Mutations in a nanobody designed against an MmcQ/YjbR family protein

The target is a bacterial DNA-binding protein of the MmcQ/YjbR family. Its site spans several strands and adjoining loops, mixing histidines and tyrosines with aliphatic and polar side chains. All structures and effects described here are computed by a structure prediction model, and none is measured.

Target sequence: MKYGQDPRLSQLTEICLALPEAVRCDQGQHAAFTVRKKNFAYFLNDHHGDGIVSVCAKALPGENSALIAAHPQKFYLPAYVGPRGWVGLRLDRGKIDWNEVRDLITASYLQVAPKRLAAQVEEGLG

Starting nanobody sequence: DVQLVESGGGLVQPGGSLRLSCAASGFTSSIGESGWFRQAPGKEREFIGSIIVPGGRAFYAVSEKGRFTISRDNSKNTLYLQMNSLRPEDTAVYYCAANPKDEDPLYYYWGQGTLVTVSS

This is the structural model for those sequences.
Amino acid sequence: MKYGQDPRLSQLTEICLALPEAVRCDQGQHAAFTVRKKNFAYFLNDHHGDGIVSVCAKALPGENSALIAAHPQKFYLPAYVGPRGWVGLRLDRGKIDWNEVRDLITASYLQVAPKRLAAQVEEGLG
Amino acid sequence: DVQLVESGGGLVQPGGSLRLSCAASGFTSSIGESGWFRQAPGKEREFIGSIIVPGGRAFYAVSEKGRFTISRDNSKNTLYLQMNSLRPEDTAVYYCAANPKDEDPLYYYWGQGTLVTVSS
């Protein structure tokens, strides 16, 4: 598969780059999304050979475990960042709920962005 | 101490070939992915290709398809970049990078780079 032609990455990019000062940084078949150099999301494609295509984002405290327990077929604990409160949402299983992805991304962004930028996003949630 | 050391760069004429090597040492866990990047003067660093260590599957940037091949010698913990049909536009500092399994998913360790100059 040619890197950069995945429609899931394209849709995720549209969601992430709608947030103030968000930047996409590609690394191989993966991408990181940052605000002021702090990661708020990853697109991972077969990361370290795991066979998963996903978006990873920082959940609220305790919520990554709750999401995984409630929906283990689509949420998982990503390596390394999972113990730090991140959750993986599979994009390789069935129909993707892009509203759910947007909500996850927004919640992650609000946790890592500077207060001024977070306030801009919160005003837009109106 | 983690180190990535590139070698094999140099001056080559258009149409020529070079093979770059990247020796990895000092990692406390296995490397999960590694890859090649380059930076031409005045330009941002660009992705060339990567290789997943389990199974050896490679991914390439669209722009250089067919001219460059990434491979890895697991017994020597060495990553290679075979570059064929070189053009003056390939002139750049070439960097290898690696993501070990015990790090943030996209946290890469970087080498110091090796210069490739393609000039007639």

Numbering is sequential along each chain and follows no antibody scheme. Initially, binder P105 and L106 in CDR3 lie against target Y42 and L44, while binder E33, I52 and N99 meet the target loop carrying H48. Each design is made from, and compared with, the best so far, called the template.

The first design combines E33T and N99L, which our calculations indicate disfavor complex formation. In the template, binder E33 in CDR1 hydrogen bonds to target H30 and the H48 backbone, and binder N99 in CDR3 to target H47 and H48. Threonine is shorter than glutamate and a leucine side chain cannot hydrogen bond, so either could undo this network. The variant cannot be placed reliably.

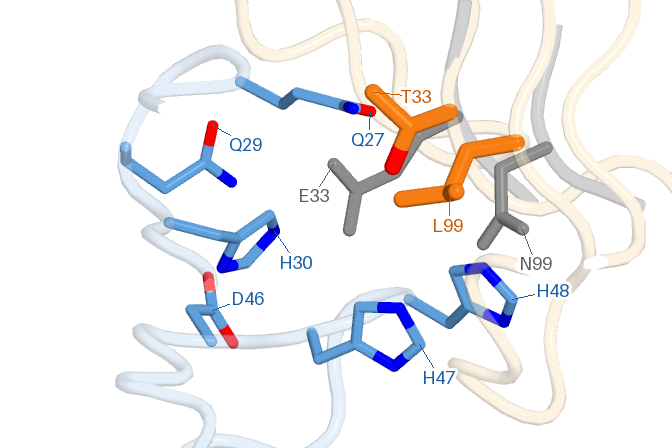
E33T and N99L laid onto the earlier pose near target H30, H47 and H48, with old side chains gray, new ones orange and target residues blue. Here and below, any dashes link polar atoms that lie close in one sampled model; the text goes by what most predictions agree on, which may be fewer bonds.

Think of D102R, in CDR3, as a predicted upgrade to binding. The aspartate only grazes target Y80, whereas arginine rests against it, plausibly because its long side chain suits an aromatic ring. The pose shifts, with binder E33 leaving target H30 to hydrogen bond with target H48 and Y80. This design becomes the template.

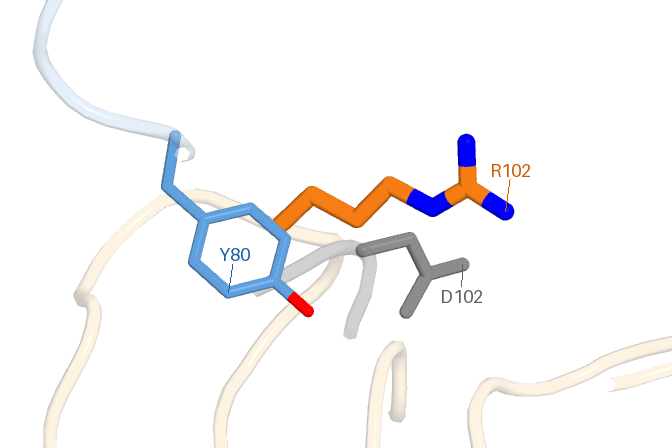
D102R beside target Y80.

D104E, the model suggests, probably impairs binding severely. Binder D104 hydrogen bonds to N39 and Y42 in the target's strands, and the glutamate variant has no dependable pose. The charge is unchanged, so the extra length may be awkward in CDR3 as it stands. The template is unchanged.

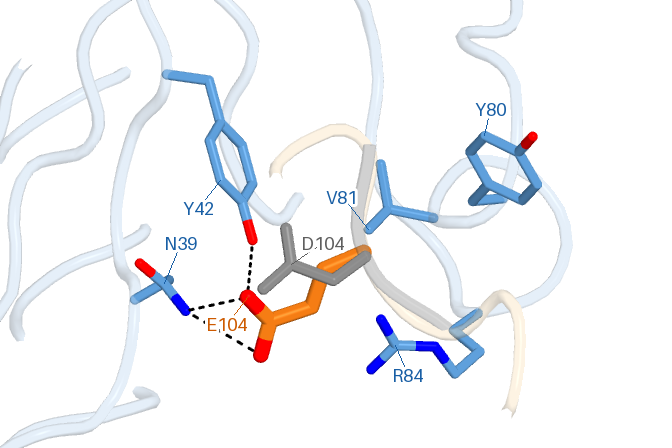
D104E near target N39, Y42 and V81.

The variant with G32N, P105I and Y108G is, by the model's reckoning, a stronger binder than the template. Binder N32 reaches target Y80, where glycine had no lasting contact. Binder I105 keeps proline's contacts with target Y42 and L44, gives up H47, reaches C56 and V81, and hydrogen bonds through its backbone to Y42. Isoleucine may fill this hydrophobic patch better, and it supplies the backbone NH that proline lacks. Binder position 108 has no stable contact before or after. The contributions cannot be separated, and all three mutations are carried forward.

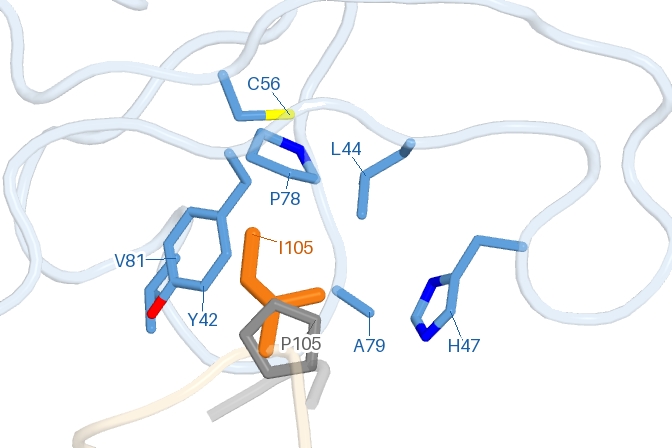
P105I among target Y42, L44, C56 and V81.

All told, the D104S variant is predicted to bind about as well as the template. Serine keeps the hydrogen bond to target Y42 but not that to N39, suggesting that neither the N39 bond nor the negative charge is essential here. The template retains D104.

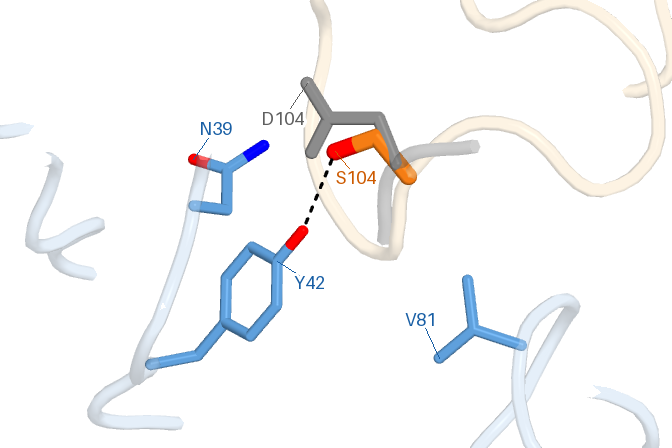
D104S near target N39, Y42 and V81.

Pairing I52H with D104Y, our calculations indicate, strongly disfavors complex formation. In the template, binder I52 in CDR2 leans on target H48, and binder D104 bonds to target N39 and Y42. A more polar residue at the first position or a bulky ring at the second could be responsible, but no trustworthy pose emerges to distinguish them. Neither is kept.

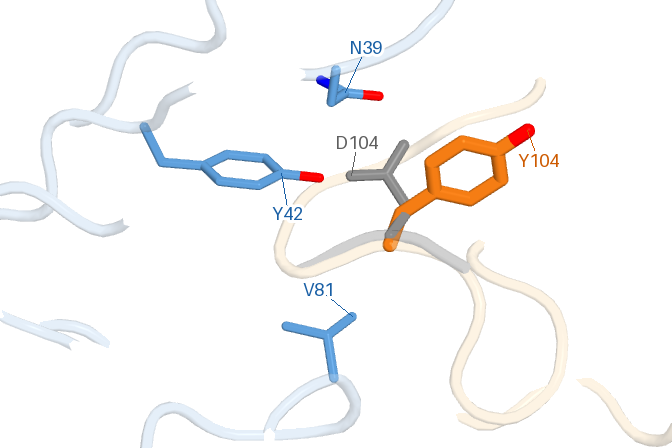
D104Y near target N39, Y42 and V81.

Taken together, K101G, R102M and D104P amount to a predicted downgrade. Binder G101 brushes target Y80 and R84, and the backbone of binder M102 bonds to target R84. Binder P104 stays against target Y42 and bonds through its backbone to H47, while binder E103 takes over the hydrogen bonds to target N39 and Y42. In this shifted pose, binder I105 loses target C56 and V81, and binder L106 loses target Q27. The lost packing may outweigh the new bonds, and the template stands.

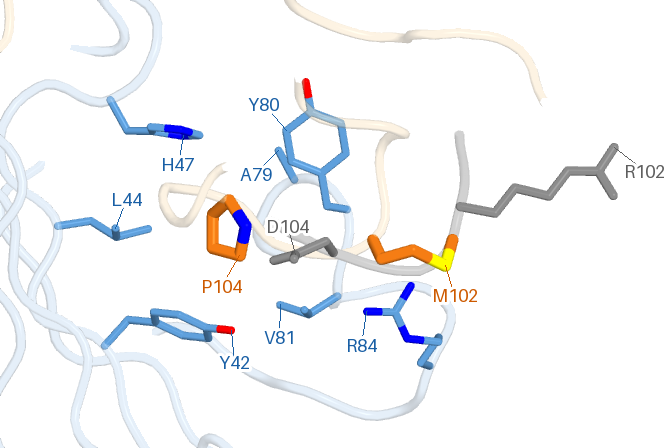
D104P and R102M near target Y42, H47 and R84, with the old binder laid onto the new pose.

R102H with L106Y is expected to impair binding greatly. Binder R102 now only skims target Y80, V81 and R84, but binder L106 nestles among target Q27, H30, Y42 and L44, where tyrosine may be too large. The variant has no credible pose, and this design alone cannot assign the cause. Both mutations are dropped.

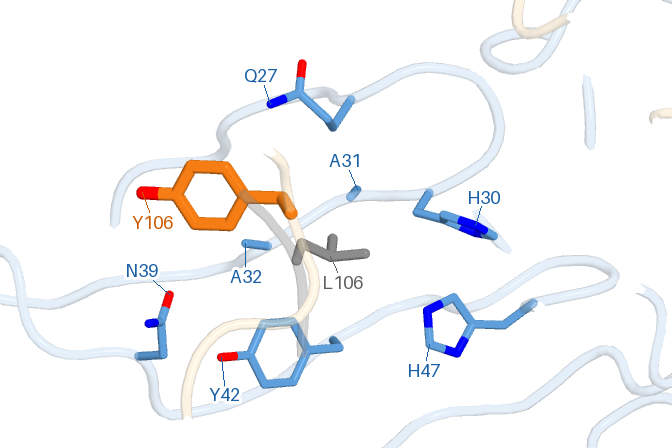
L106Y among target Q27, H30 and Y42.

The N99P, E103D and D104S variant is, by the model's reckoning, a far weaker binder, and its placement is uncertain. In the template, binder N99 and E103 lightly touch target Y80 and V81, respectively. Because D104S alone is about neutral, suspicion falls on the other two mutations or the combination; proline might, for instance, distort the base of CDR3. None is retained.

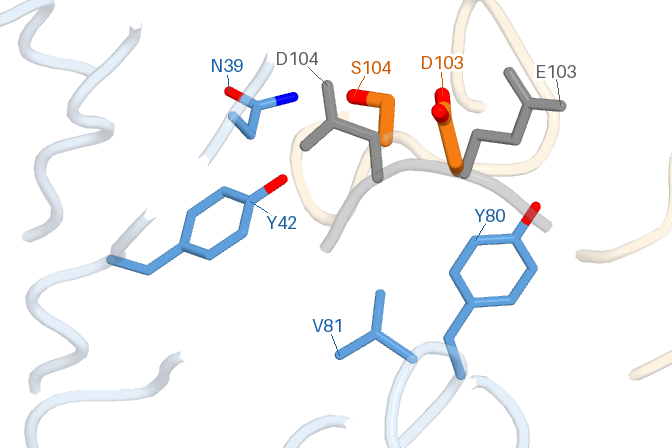
D104S and E103D near target N39, Y42, Y80 and V81.

Overall, the design carrying N32F, E33A and N99D is predicted to bind much more weakly. All three original residues touch target Y80, and binder E33 hydrogen bonds to both target H48 and Y80. An alanine side chain cannot make those bonds, which is a plausible cause, although the mutations are not separated and the model settles on no pose. The template stays as it is.

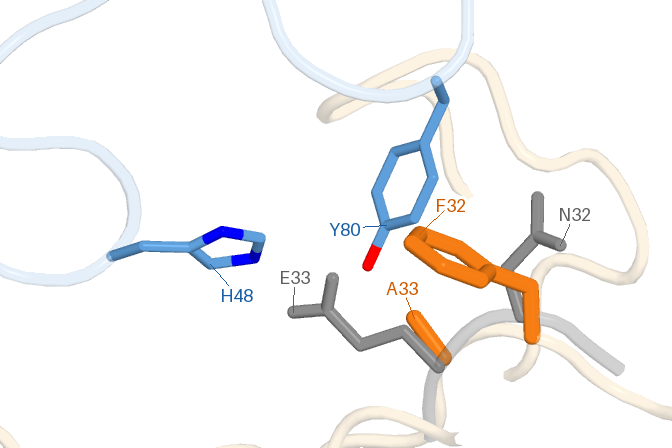
E33A and N32F laid onto the earlier pose beside target H48 and Y80.

L106Y alone, the calculations indicate, heavily disfavors complex formation. Tyrosine hydrogen bonds to target H30 and the Q27 backbone, but lies against H47 and H48 in place of Y42 and L44. The binder shifts, and its E33 loses the bonds to target H48 and Y80. The larger ring apparently does not fit leucine's space, which could also account for the earlier result with R102H. Leucine is retained.

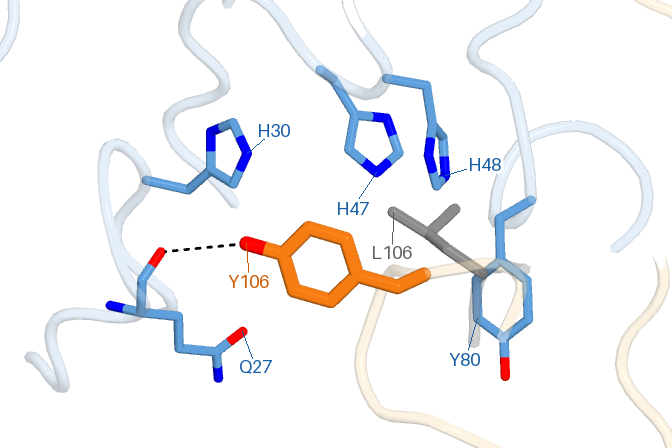
L106Y near target Q27, H30, H47 and H48, with the old binder laid onto the new pose.

Think of E33D, I52V and D104Y together as a large downgrade in predicted binding. The shorter binder D33 still bonds to target Y80 but no longer reaches H48, while binder V52 preserves its contact with target H48. Binder Y104 replaces the hydrogen bonds to target N39 and Y42 with glancing contacts. The lost histidine bond and the added bulk are both possible causes, and the design is set aside.

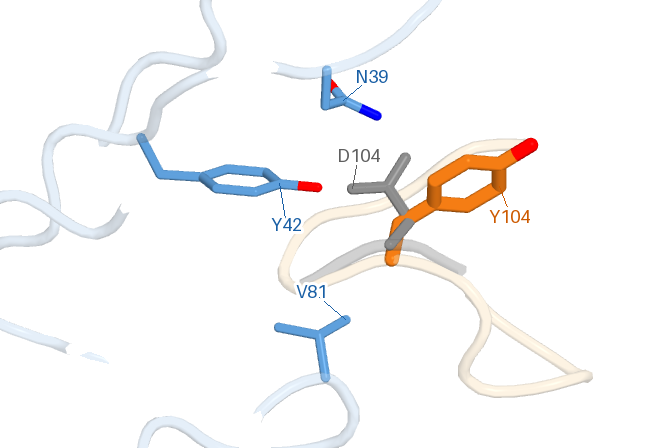
D104Y beside target N39, Y42 and V81.

The combination of E33H, F59T and L106I probably impairs binding sharply, according to the model, which finds no convincing pose. Binder E33 and the CDR2 residue F59 both contact target H48 in the template, so this design removes a carboxylate and an aromatic ring from around one histidine. Isoleucine also changes the branching presented to target Y42 and L44. Any of these could matter, and none is kept.

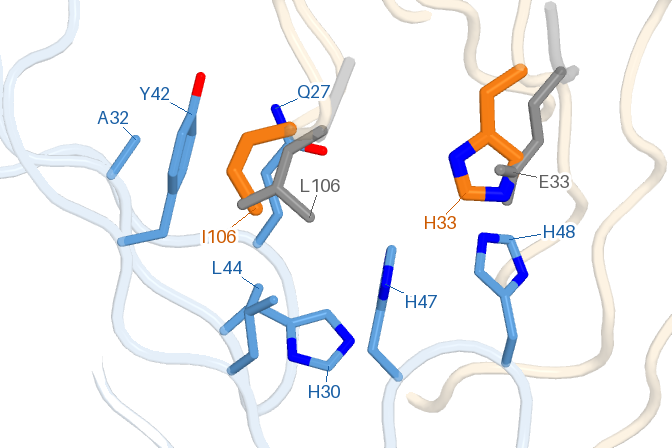
L106I and E33H near target H30, Y42, L44 and H48.

D104E, made on the present template, gives a stronger binder by the model's reckoning. Glutamate exchanges the hydrogen bonds to target N39 and Y42 for faint contacts with those residues, Y80 and V81, so the contacts do not explain the gain. The same mutation is strongly disfavored without G32N, P105I and Y108G, suggesting that its effect depends on its surroundings, perhaps the adjacent binder I105. E104 enters the template.

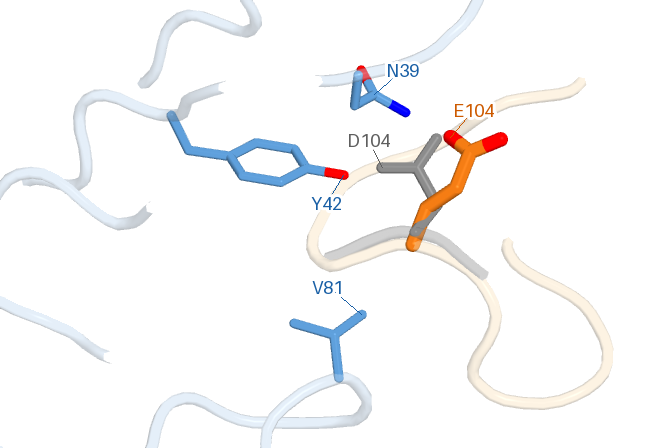
D104E beside target N39, Y42 and V81.

All told, the P100V and K101G variant is predicted to bind more strongly. Binder position 100 has no persistent target contact in either form, and position 101 merely trades a light touch on target R84 for one on Y80. Nearby, binder N99 settles against target Y80, binder R102 bonds to that tyrosine's backbone, and binder E103 forms a salt bridge with target R84, although binder L106 loses target L44. A more flexible CDR3 may allow this rearrangement. Both mutations are kept.

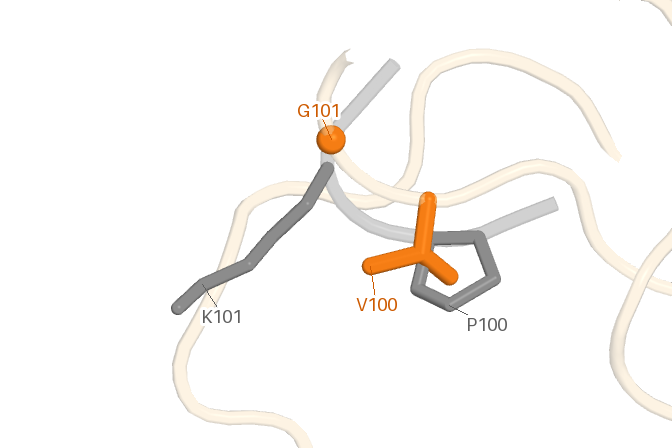
K101G and P100V, with no target residue close enough to be drawn.

This last design is the best overall, with a confidently modelled interface and predicted binding far better than at the start. It carries G32N, P100V, K101G, D102R, D104E, P105I and Y108G.

Final sequence: DVQLVESGGGLVQPGGSLRLSCAASGFTSSINESGWFRQAPGKEREFIGSIIVPGGRAFYAVSEKGRFTISRDNSKNTLYLQMNSLRPEDTAVYYCAANVGREEILYGYWGQGTLVTVSS

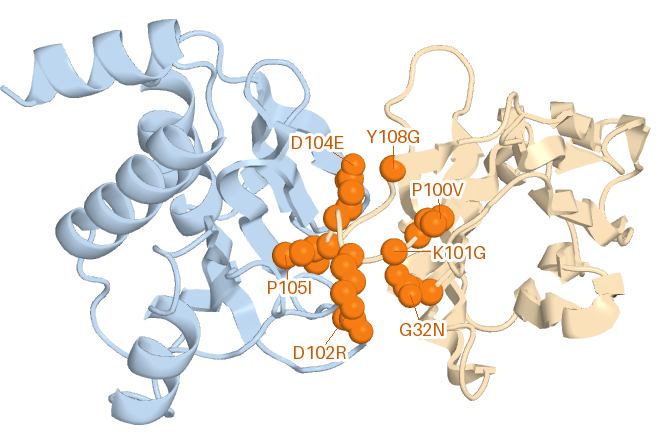
The whole final complex, with the target pale blue, the binder pale orange and side chains that differ from the start as orange spheres.

The predictions favor a binder with an aliphatic pair in CDR3: I105 against target Y42, L44, C56, P78 and V81, and L106 against target Q27, H30 and Y42. They also favor a glutamate at binder position 33 bridging target H48 and Y80, with hydrophobic binder I52 and F59 against the histidine and binder N32, N99 and R102 around the tyrosine. An acidic residue at binder position 103 complements target R84, possibly helped by flexibility at binder positions 100 and 101. Binder position 104 accepts aspartate or serine and prefers glutamate, but only in the later background. The changes to avoid are tyrosine at binder position 106 and, on the weaker evidence of combined mutations, replacement of binder E33, tyrosine at 104, and proline at 99 or 104.